# Fitting a minibinder to aminoglycoside 6'-N-acetyltransferase

This site on aminoglycoside 6'-N-acetyltransferase posed a problem of mixed chemistry. A helical stretch rich in alanine and leucine lay beside polar and charged side chains, so a binder had to cover nonpolar surface while accommodating groups that are costly to take out of water.

Target sequence: MRHALTLRDGDLRLRPLTEADLAALCALALSCAGELRLMGSPPTSPAYYRAALEAPDALPFVVEVGGELAGSTRLGDIRAAHAGAEIGWTWLHPRHYGSGVNRRMKRLLLEHAFGAMGMERVQLKTDLLNVRSQRAIEGLGAVREGVLRAHLRRPDGSMRDTVMYSVTRAEWPGVRARLSEMA

Starting 70-residue minibinder: SEEFFKDFDGFSKKEMETVFKVFLKEFKRAGKTKEELIEFLKDFFSDKNYAFLLEFAKEEAESGKSPIFK

Predicted structure:
Amino acid sequence: MRHALTLRDGDLRLRPLTEADLAALCALALSCAGELRLMGSPPTSPAYYRAALEAPDALPFVVEVGGELAGSTRLGDIRAAHAGAEIGWTWLHPRHYGSGVNRRMKRLLLEHAFGAMGMERVQLKTDLLNVRSQRAIEGLGAVREGVLRAHLRRPDGSMRDTVMYSVTRAEWPGVRARLSEMA
Amino acid sequence: SEEFFKDFDGFSKKEMETVFKVFLKEFKRAGKTKEELIEFLKDFFSDKNYAFLLEFAKEEAESGKSPIFK
Repeated sequence: MRHALTLRDGDLRLRPLTEADLAALCALALSCAGELRLMGSPPTSPAYYRAALEAPDALPFVVEVGGELAGSTRLGDIRAAHAGAEIGWTWLHPRHYGSGVNRRMKRLLLEHAFGAMGMERVQLKTDLLNVRSQRAIEGLGAVREGVLRAHLRRPDGSMRDTVMYSVTRAEWPGVRARLSEMA
Repeated sequence: SEEFFKDFDGFSKKEMETVFKVFLKEFKRAGKTKEELIEFLKDFFSDKNYAFLLEFAKEEAESGKSPIFK
């Protein structure tokens, strides 16, 4: 959905996705499309971002580093009645891999979800083939809950097994401390 | 034509110019040449959306305004 939330940590900014961002985001994603092929939906397509703007249960963001476009992320699957949300639909240009940007971005989103949104659970999902993403999620201190077998159809037509992770409100103080030490 | 660009996920000609400018910047940062960019676009935009971007790349190279084509 359209929203006005901006989250900041130094040179990192998560700002609202708008229609004006679609062309630049698609182009950036296309410039590194090979690195994004394990995503469940293609961030190279305008439809990926339009779906986020139209979804009533999502807060989509543009990710900027030093004022430059770096990727996109989303708080989605927001179930206010159940105090649940998901961090996902996340991609960064590969130049930001191993730079701490992903960790800082997740910290901003988790802080907002457990703080202002009052969430009890934040989930994260990734492809079983995406070992780098699994290691990054586990490195946050998220708990692996299991594998959703044949969960999604990949853009190439193959079926994706999805690994489910979560962070609970009770776990959040320990996760937050871990993320602050890694800074 | 404008009709051709409508079939490209609803992007206008100006939006496609933005797409191309972002590509030029990213290819420059990666040390890619104009020829490598053109070949990459062939692989992704096949026959229908491609000719406009090739013409734009030639204009940028001839003007000397893009660092990628020095």

All structures and outcomes were computed rather than measured, so every statement about binding is a prediction. Each trial was built on the best design up to that point, called the reference, and compared with it.

## 1. Phe11 to Tyr, Glu26 to Asp, Phe40 to Lys

In predicted binding, this variant was severely impaired. In the reference, binder Phe11 lay against target Leu22, Ala23 and Pro46, while binder Glu26 touched target Leu28 and Ser31 and formed a salt bridge with Arg95. Binder Phe40 had no stable contact. The variant could not be placed reliably on the target. The shorter aspartate may have fallen short of the arginine, but the edits were not separated.

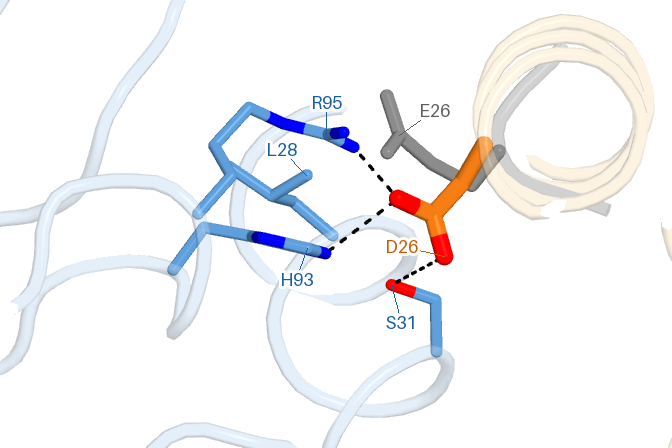
Binder Glu26 to Asp, with the old side chain gray, the new one orange, and target Leu28, Ser31, His93 and Arg95 blue. Here and below, any dashes link polar atoms that lie close in one sampled model; the text goes by what most predictions agree on, which may be fewer bonds.

## 2. Thr18 to Arg, Glu26 to Thr, Arg29 to Gln, Phe44 to Ile

According to the prediction, these edits made the binder far worse at holding the target. On the binder's second helix, Thr18 had rested on target Ala23, and Arg29 had paired with target Glu68 despite lying near the like-charged Arg95. Neutralizing binder positions 26 and 29 removed the charges behind their salt bridges, which may explain why no dependable complex emerged.

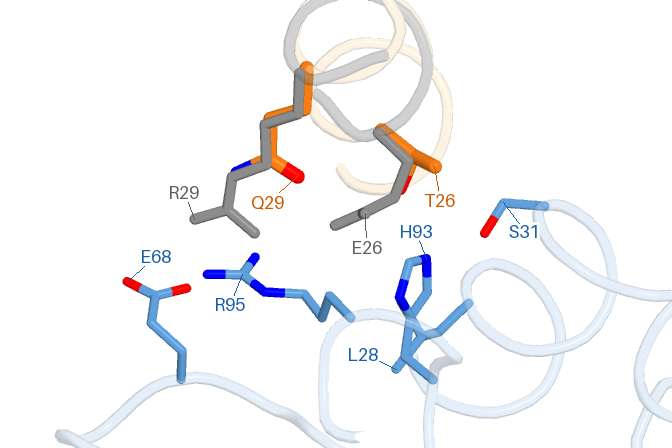
Binder Glu26 to Thr and Arg29 to Gln, near target Leu28, Ser31, Glu68 and Arg95.

## 3. Phe11 to Gly, Glu15 to Ser, Glu26 to Tyr, Phe44 to Val

Predicted binding with these edits worsened sharply, and the binder's placement became uncertain. Binder Glu15 had only grazed target Ala23, and binder Phe44 had no persistent contact. Losing the ring at position 11 and the charge at 26 offered a more direct explanation, though a smaller residue at 44 could also have loosened the fold.

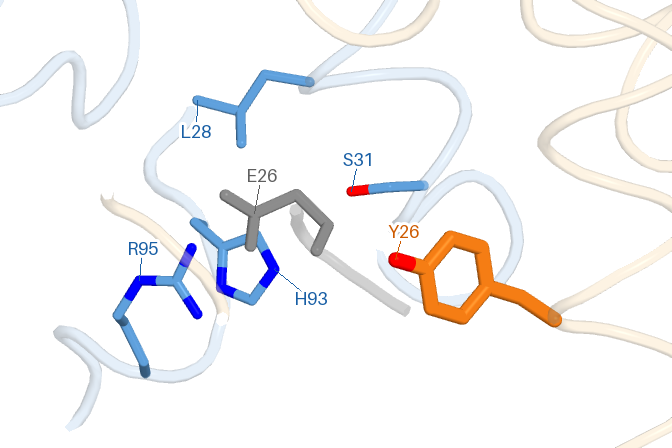
Binder Glu26 to Tyr, overlaid on the reference pose beside target Leu28, Ser31, His93 and Arg95.

## 4. Asp9 to Tyr, Phe23 to His, Arg29 to Glu, Phe40 to Tyr

Modelled binding after these edits was greatly reduced, with no trustworthy pose. Binder Phe23 had covered target Leu30 and Ser31, whereas binder Asp9 and Phe40 had no regular partners. Histidine made position 23 more polar, and the reversed charge at 29 plausibly repelled target Glu68.

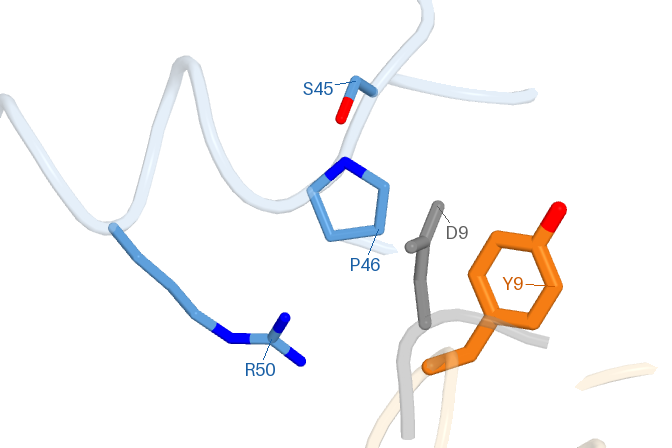
Binder Asp9 to Tyr, overlaid on the reference pose near target Ser45, Pro46 and Arg50.

## 5. Asp9 to Gln, Phe23 to Gln, Glu26 to Thr

With these edits introduced, binding was expected to weaken greatly. The binder gave up both the ring that had met target Leu30 and the carboxylate that had paired with target Arg95. Either loss could have mattered, but the complex was too uncertain to show new contacts.

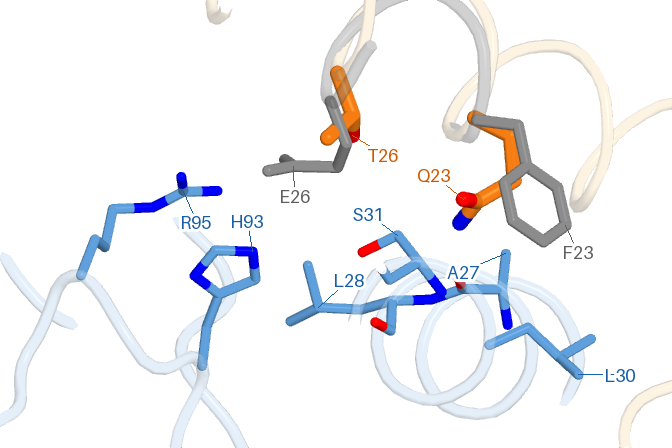
Binder Glu26 to Thr and Phe23 to Gln, overlaid on the reference pose by target Leu28, Leu30, Ser31 and Arg95.

## 6. Lys25 to Thr

In predicted binding, the Lys25 to Thr variant was essentially unchanged. The binder lysine's salt bridge to target Glu68 disappeared, and threonine found no lasting partner. Elsewhere, some packing was lost, while binder Phe8 reached target Leu30 and binder Glu15 settled on target Ala23. The bridge therefore seemed dispensable, or its loss was offset. The starting design remained the reference.

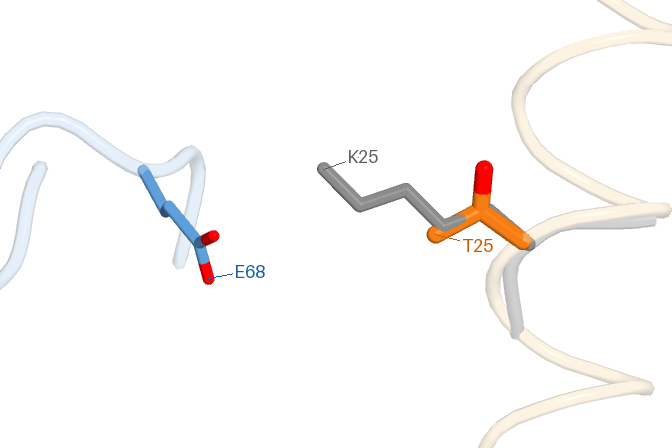
Binder Lys25 to Thr, with target Glu68.

## 7. Glu15 to Met, Glu26 to Met, Phe44 to Val

The prediction was that these edits left the binder far worse at holding the target. No reliable arrangement was found. Methionine at binder position 26 could in principle pack against target Leu28, but could not form a salt bridge with Arg95. Every replacement of Glu26 had now accompanied a large loss, although always alongside other edits.

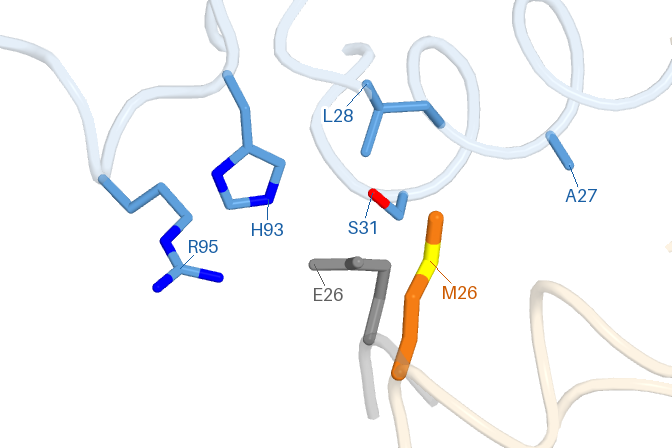
Binder Glu26 to Met, with target Ala27, Leu28, Ser31, His93 and Arg95.

## 8. Phe23 to Leu

Computed binding with Phe23 to Leu improved greatly. The binder's phenylalanine had contacted target Leu30 and Ser31, whereas leucine contacted Ala27 and Ser31. Binder Phe8 gained packing on target Leu30, as did binder Glu15 on target Ala23, although binder Glu26 came near the like-charged target Glu68.

The smaller, still nonpolar leucine probably let the helices seat better. Because the edit stood alone, it earned the credit, and this variant became the reference.

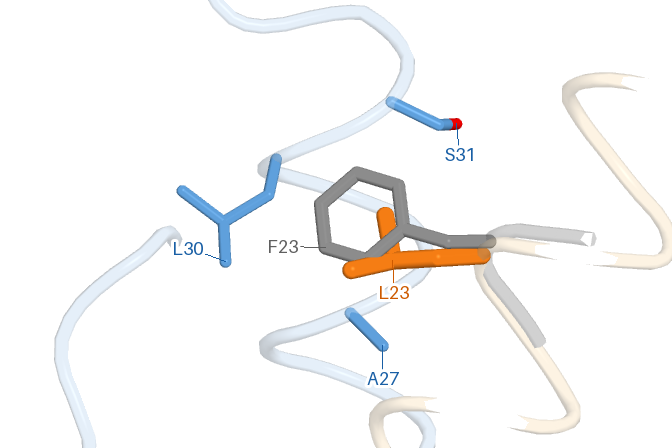
Binder Phe23 to Leu, with target Ala27, Leu30 and Ser31.

## 9. Glu2 to Lys, Val19 to Ile, Lys28 to Glu

Binding after these edits was predicted to be stronger. Binder Ile19 sat on target Ala23 and Ala27 just as valine had, and binder positions 2 and 28 made no sustained contact before or after. The contacts did not explain the gain. All three edits were carried forward.

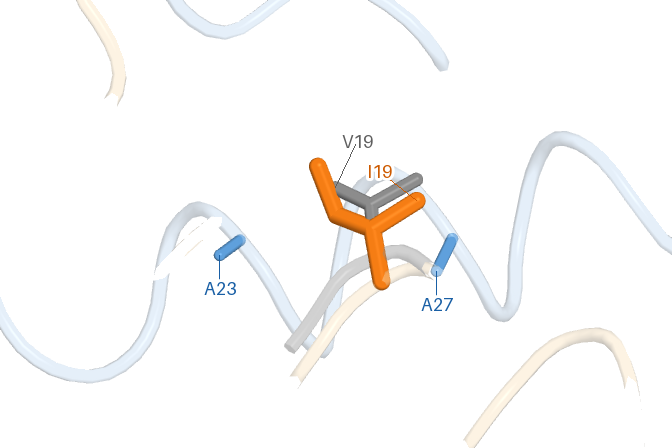
Binder Val19 to Ile, with target Ala23 and Ala27.

## 10. Phe8 to His, Ile19 to Val, Val22 to Trp, Arg29 to Lys

Introducing these edits was expected to weaken binding substantially. Binder His8 kept the packing on target Cys26, Leu30 and Pro46 and added a hydrogen bond to the Thr44 backbone. Binder Val19 retained its alanine partners, while Trp22 traded target Leu28 for Leu69.

Binder Lys29 still paired with target Glu68 but no longer packed against Arg95, and binder Lys25 lost its salt bridge. The bulky tryptophan may have shifted the helix, and a new hydrogen bond was evidently not enough to rescue the combination.

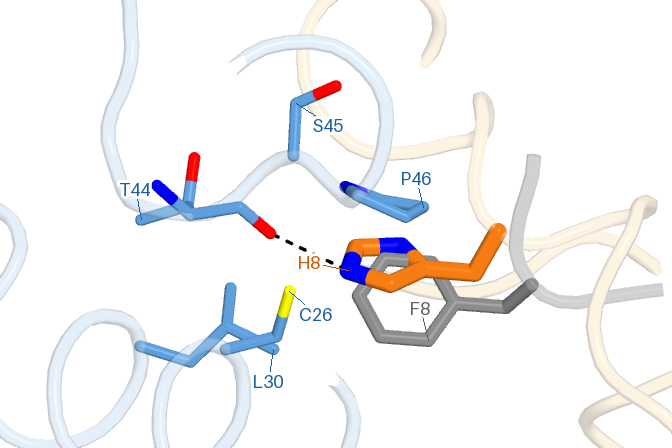
Binder Phe8 to His, with target Cys26, Leu30, Thr44 and Pro46.

## 11. Asp7 to Leu, Ile19 to Val, Tyr50 to Trp, Glu60 to Asp

In modelled binding, this variant was heavily impaired. Binder Asp7 had hydrogen-bonded to target Ser45 and touched Pro46, whereas leucine merely leaned on Ser45. Binder Val19 kept the same partners, but Phe11 lost target Leu22. The missing hydrogen bond was a plausible cause. Positions 50 and 60 on the binder's fourth helix had no steady target contact, though indirect effects remained possible.

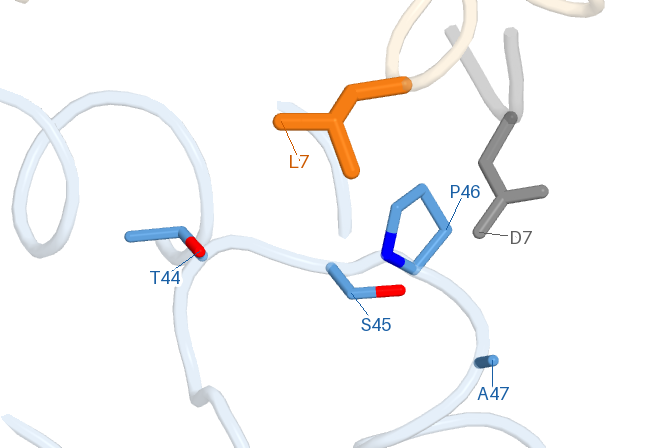
Binder Asp7 to Leu, with target Thr44, Ser45, Pro46 and Ala47.

## 12. Phe8 to Trp, Phe11 to Asn, Ile19 to Phe, Arg29 to Lys

According to the prediction, these edits made the binder's hold much weaker. Binder Asn11 disengaged, and Trp8 took over the target Leu22, Ala23 and Pro46 patch that binder Phe11 had occupied. Binder Phe19 shifted onto target Cys26, Ala27 and Leu30. Binder Lys29 kept its salt bridge, but Leu23 lost target Ala27 and binder Glu26 lost a hydrogen bond to target His93. The larger rings appeared to rearrange the interface at the expense of its fit.

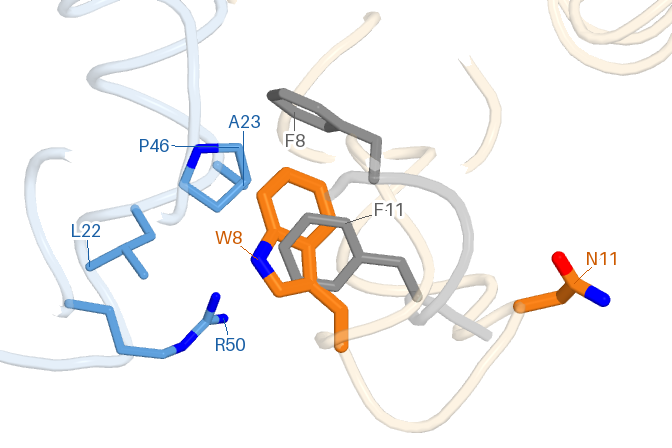
Binder Phe8 to Trp and Phe11 to Asn, with the old binder overlaid on the new pose near target Leu22, Ala23, Pro46 and Arg50.

## 13. Ile19 to Glu

Predicted binding with Ile19 to Glu worsened drastically, leaving no credible pose. The binder's isoleucine had covered target Ala23 and Ala27. Their methyl groups offer a carboxylate nothing to replace its surrounding water, so the cost of burying a charge was the likely cause.

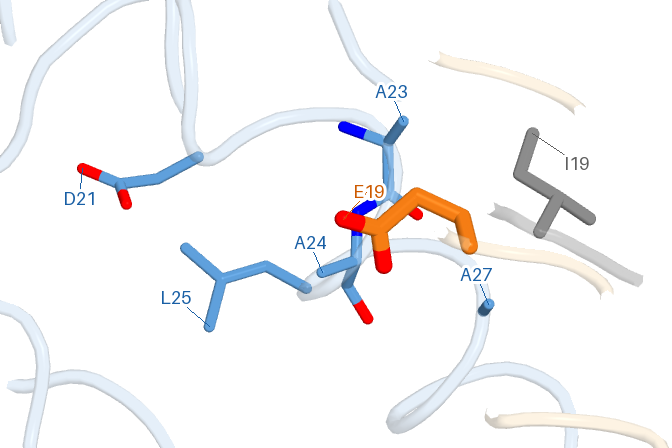
Binder Ile19 to Glu, overlaid on the reference pose by target Asp21, Ala23, Ala24 and Ala27.

## 14. Phe4 to Tyr, Phe5 to Ala, Lys13 to Glu, Ile19 to Val

Computed binding after these edits was improved. On the binder's first helix, Tyr4 reached target Leu30, Ala33 and Thr44, where phenylalanine had made no stable contact. Binder Ala5 gave up its predecessor's contact with target Leu30. Binder Phe8 exchanged target Pro46 for Ala27, and binder Phe11 added target Cys26.

Binder Glu13 stayed off the interface and Val19 kept the same partners, so repacking of the first helix was a reasonable but unproven explanation. All four edits entered the reference. The result also suggested that Val19 alone had not caused the losses in trials 10 and 11.

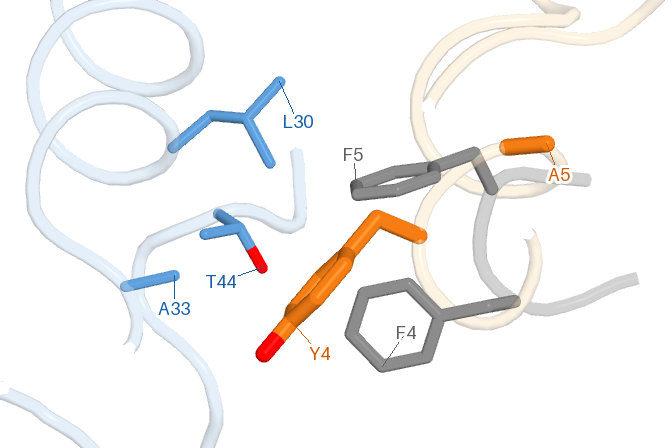
Binder Phe4 to Tyr and Phe5 to Ala, with the old binder overlaid on the new pose by target Leu30, Ala33 and Thr44.

## 15. Phe8 to Ser

With Phe8 to Ser introduced, binding was expected to weaken. The binder's ring had spanned target Cys26, Ala27 and Leu30, whereas serine only brushed Pro46. Binder Glu26 also returned close to target Glu68. A small polar side chain probably left the nonpolar patch poorly covered, and the edit was not kept.

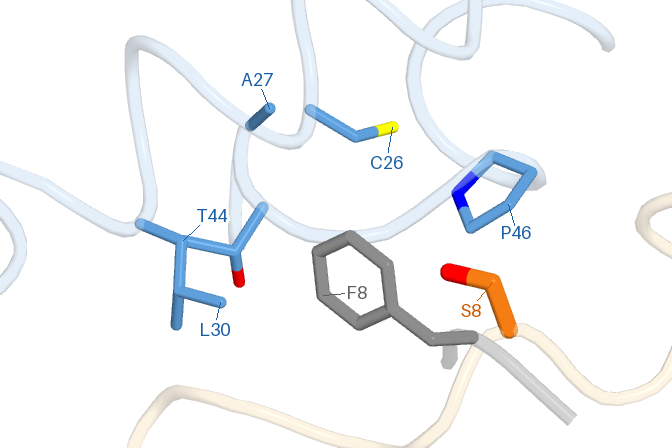
Binder Phe8 to Ser, with target Cys26, Ala27, Leu30 and Pro46.

## The best design and what the target favored

The trial 14 variant was the best overall, with a confidently modelled interface and far better predicted binding than the start. It carried Glu2 to Lys, Phe4 to Tyr, Phe5 to Ala, Lys13 to Glu, Phe23 to Leu and Lys28 to Glu.

Final sequence: SKEYAKDFDGFSEKEMETVFKVLLKEFERAGKTKEELIEFLKDFFSDKNYAFLLEFAKEEAESGKSPIFK

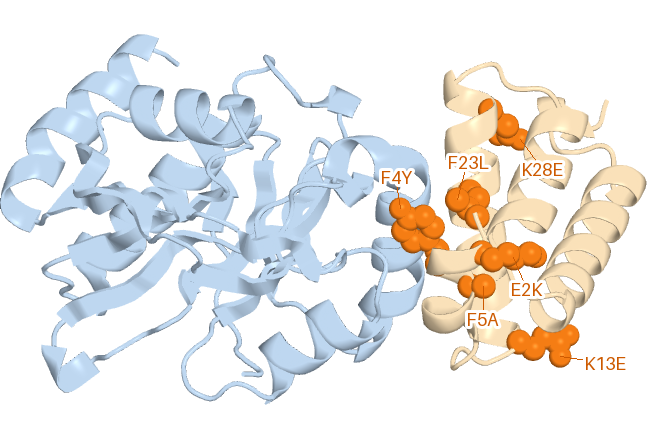
The whole final complex, with the target pale blue, the binder pale orange and side chains that differ from the start as orange spheres.

The predictions favored compact nonpolar side chains on the binder's second helix, facing target Ala23, Ala24 and Ala27: valine or isoleucine at 19, valine at 22 and leucine at 23. Around them they favored aromatic cover from binder Tyr4, Phe8 and Phe11, with binder Phe40, Phe44 and Phe45 also meeting target Leu30. Single edits supported the choices at 8 and 23 and the need to keep glutamate out of 19.

At the polar edges, the favored design paired binder Asp7 with target Ser45, binder Glu26 with target His93 and Arg95, and binder Arg29 with target Glu68. These preferences rested on combined edits, while binder Lys25 was replaceable on its own in the starting design. The predictions argued against burying charge on the alanines, crowding positions 19, 22 or 23 with rings, stripping the rings from 8 or 11, and removing the carboxylates at 7 or 26.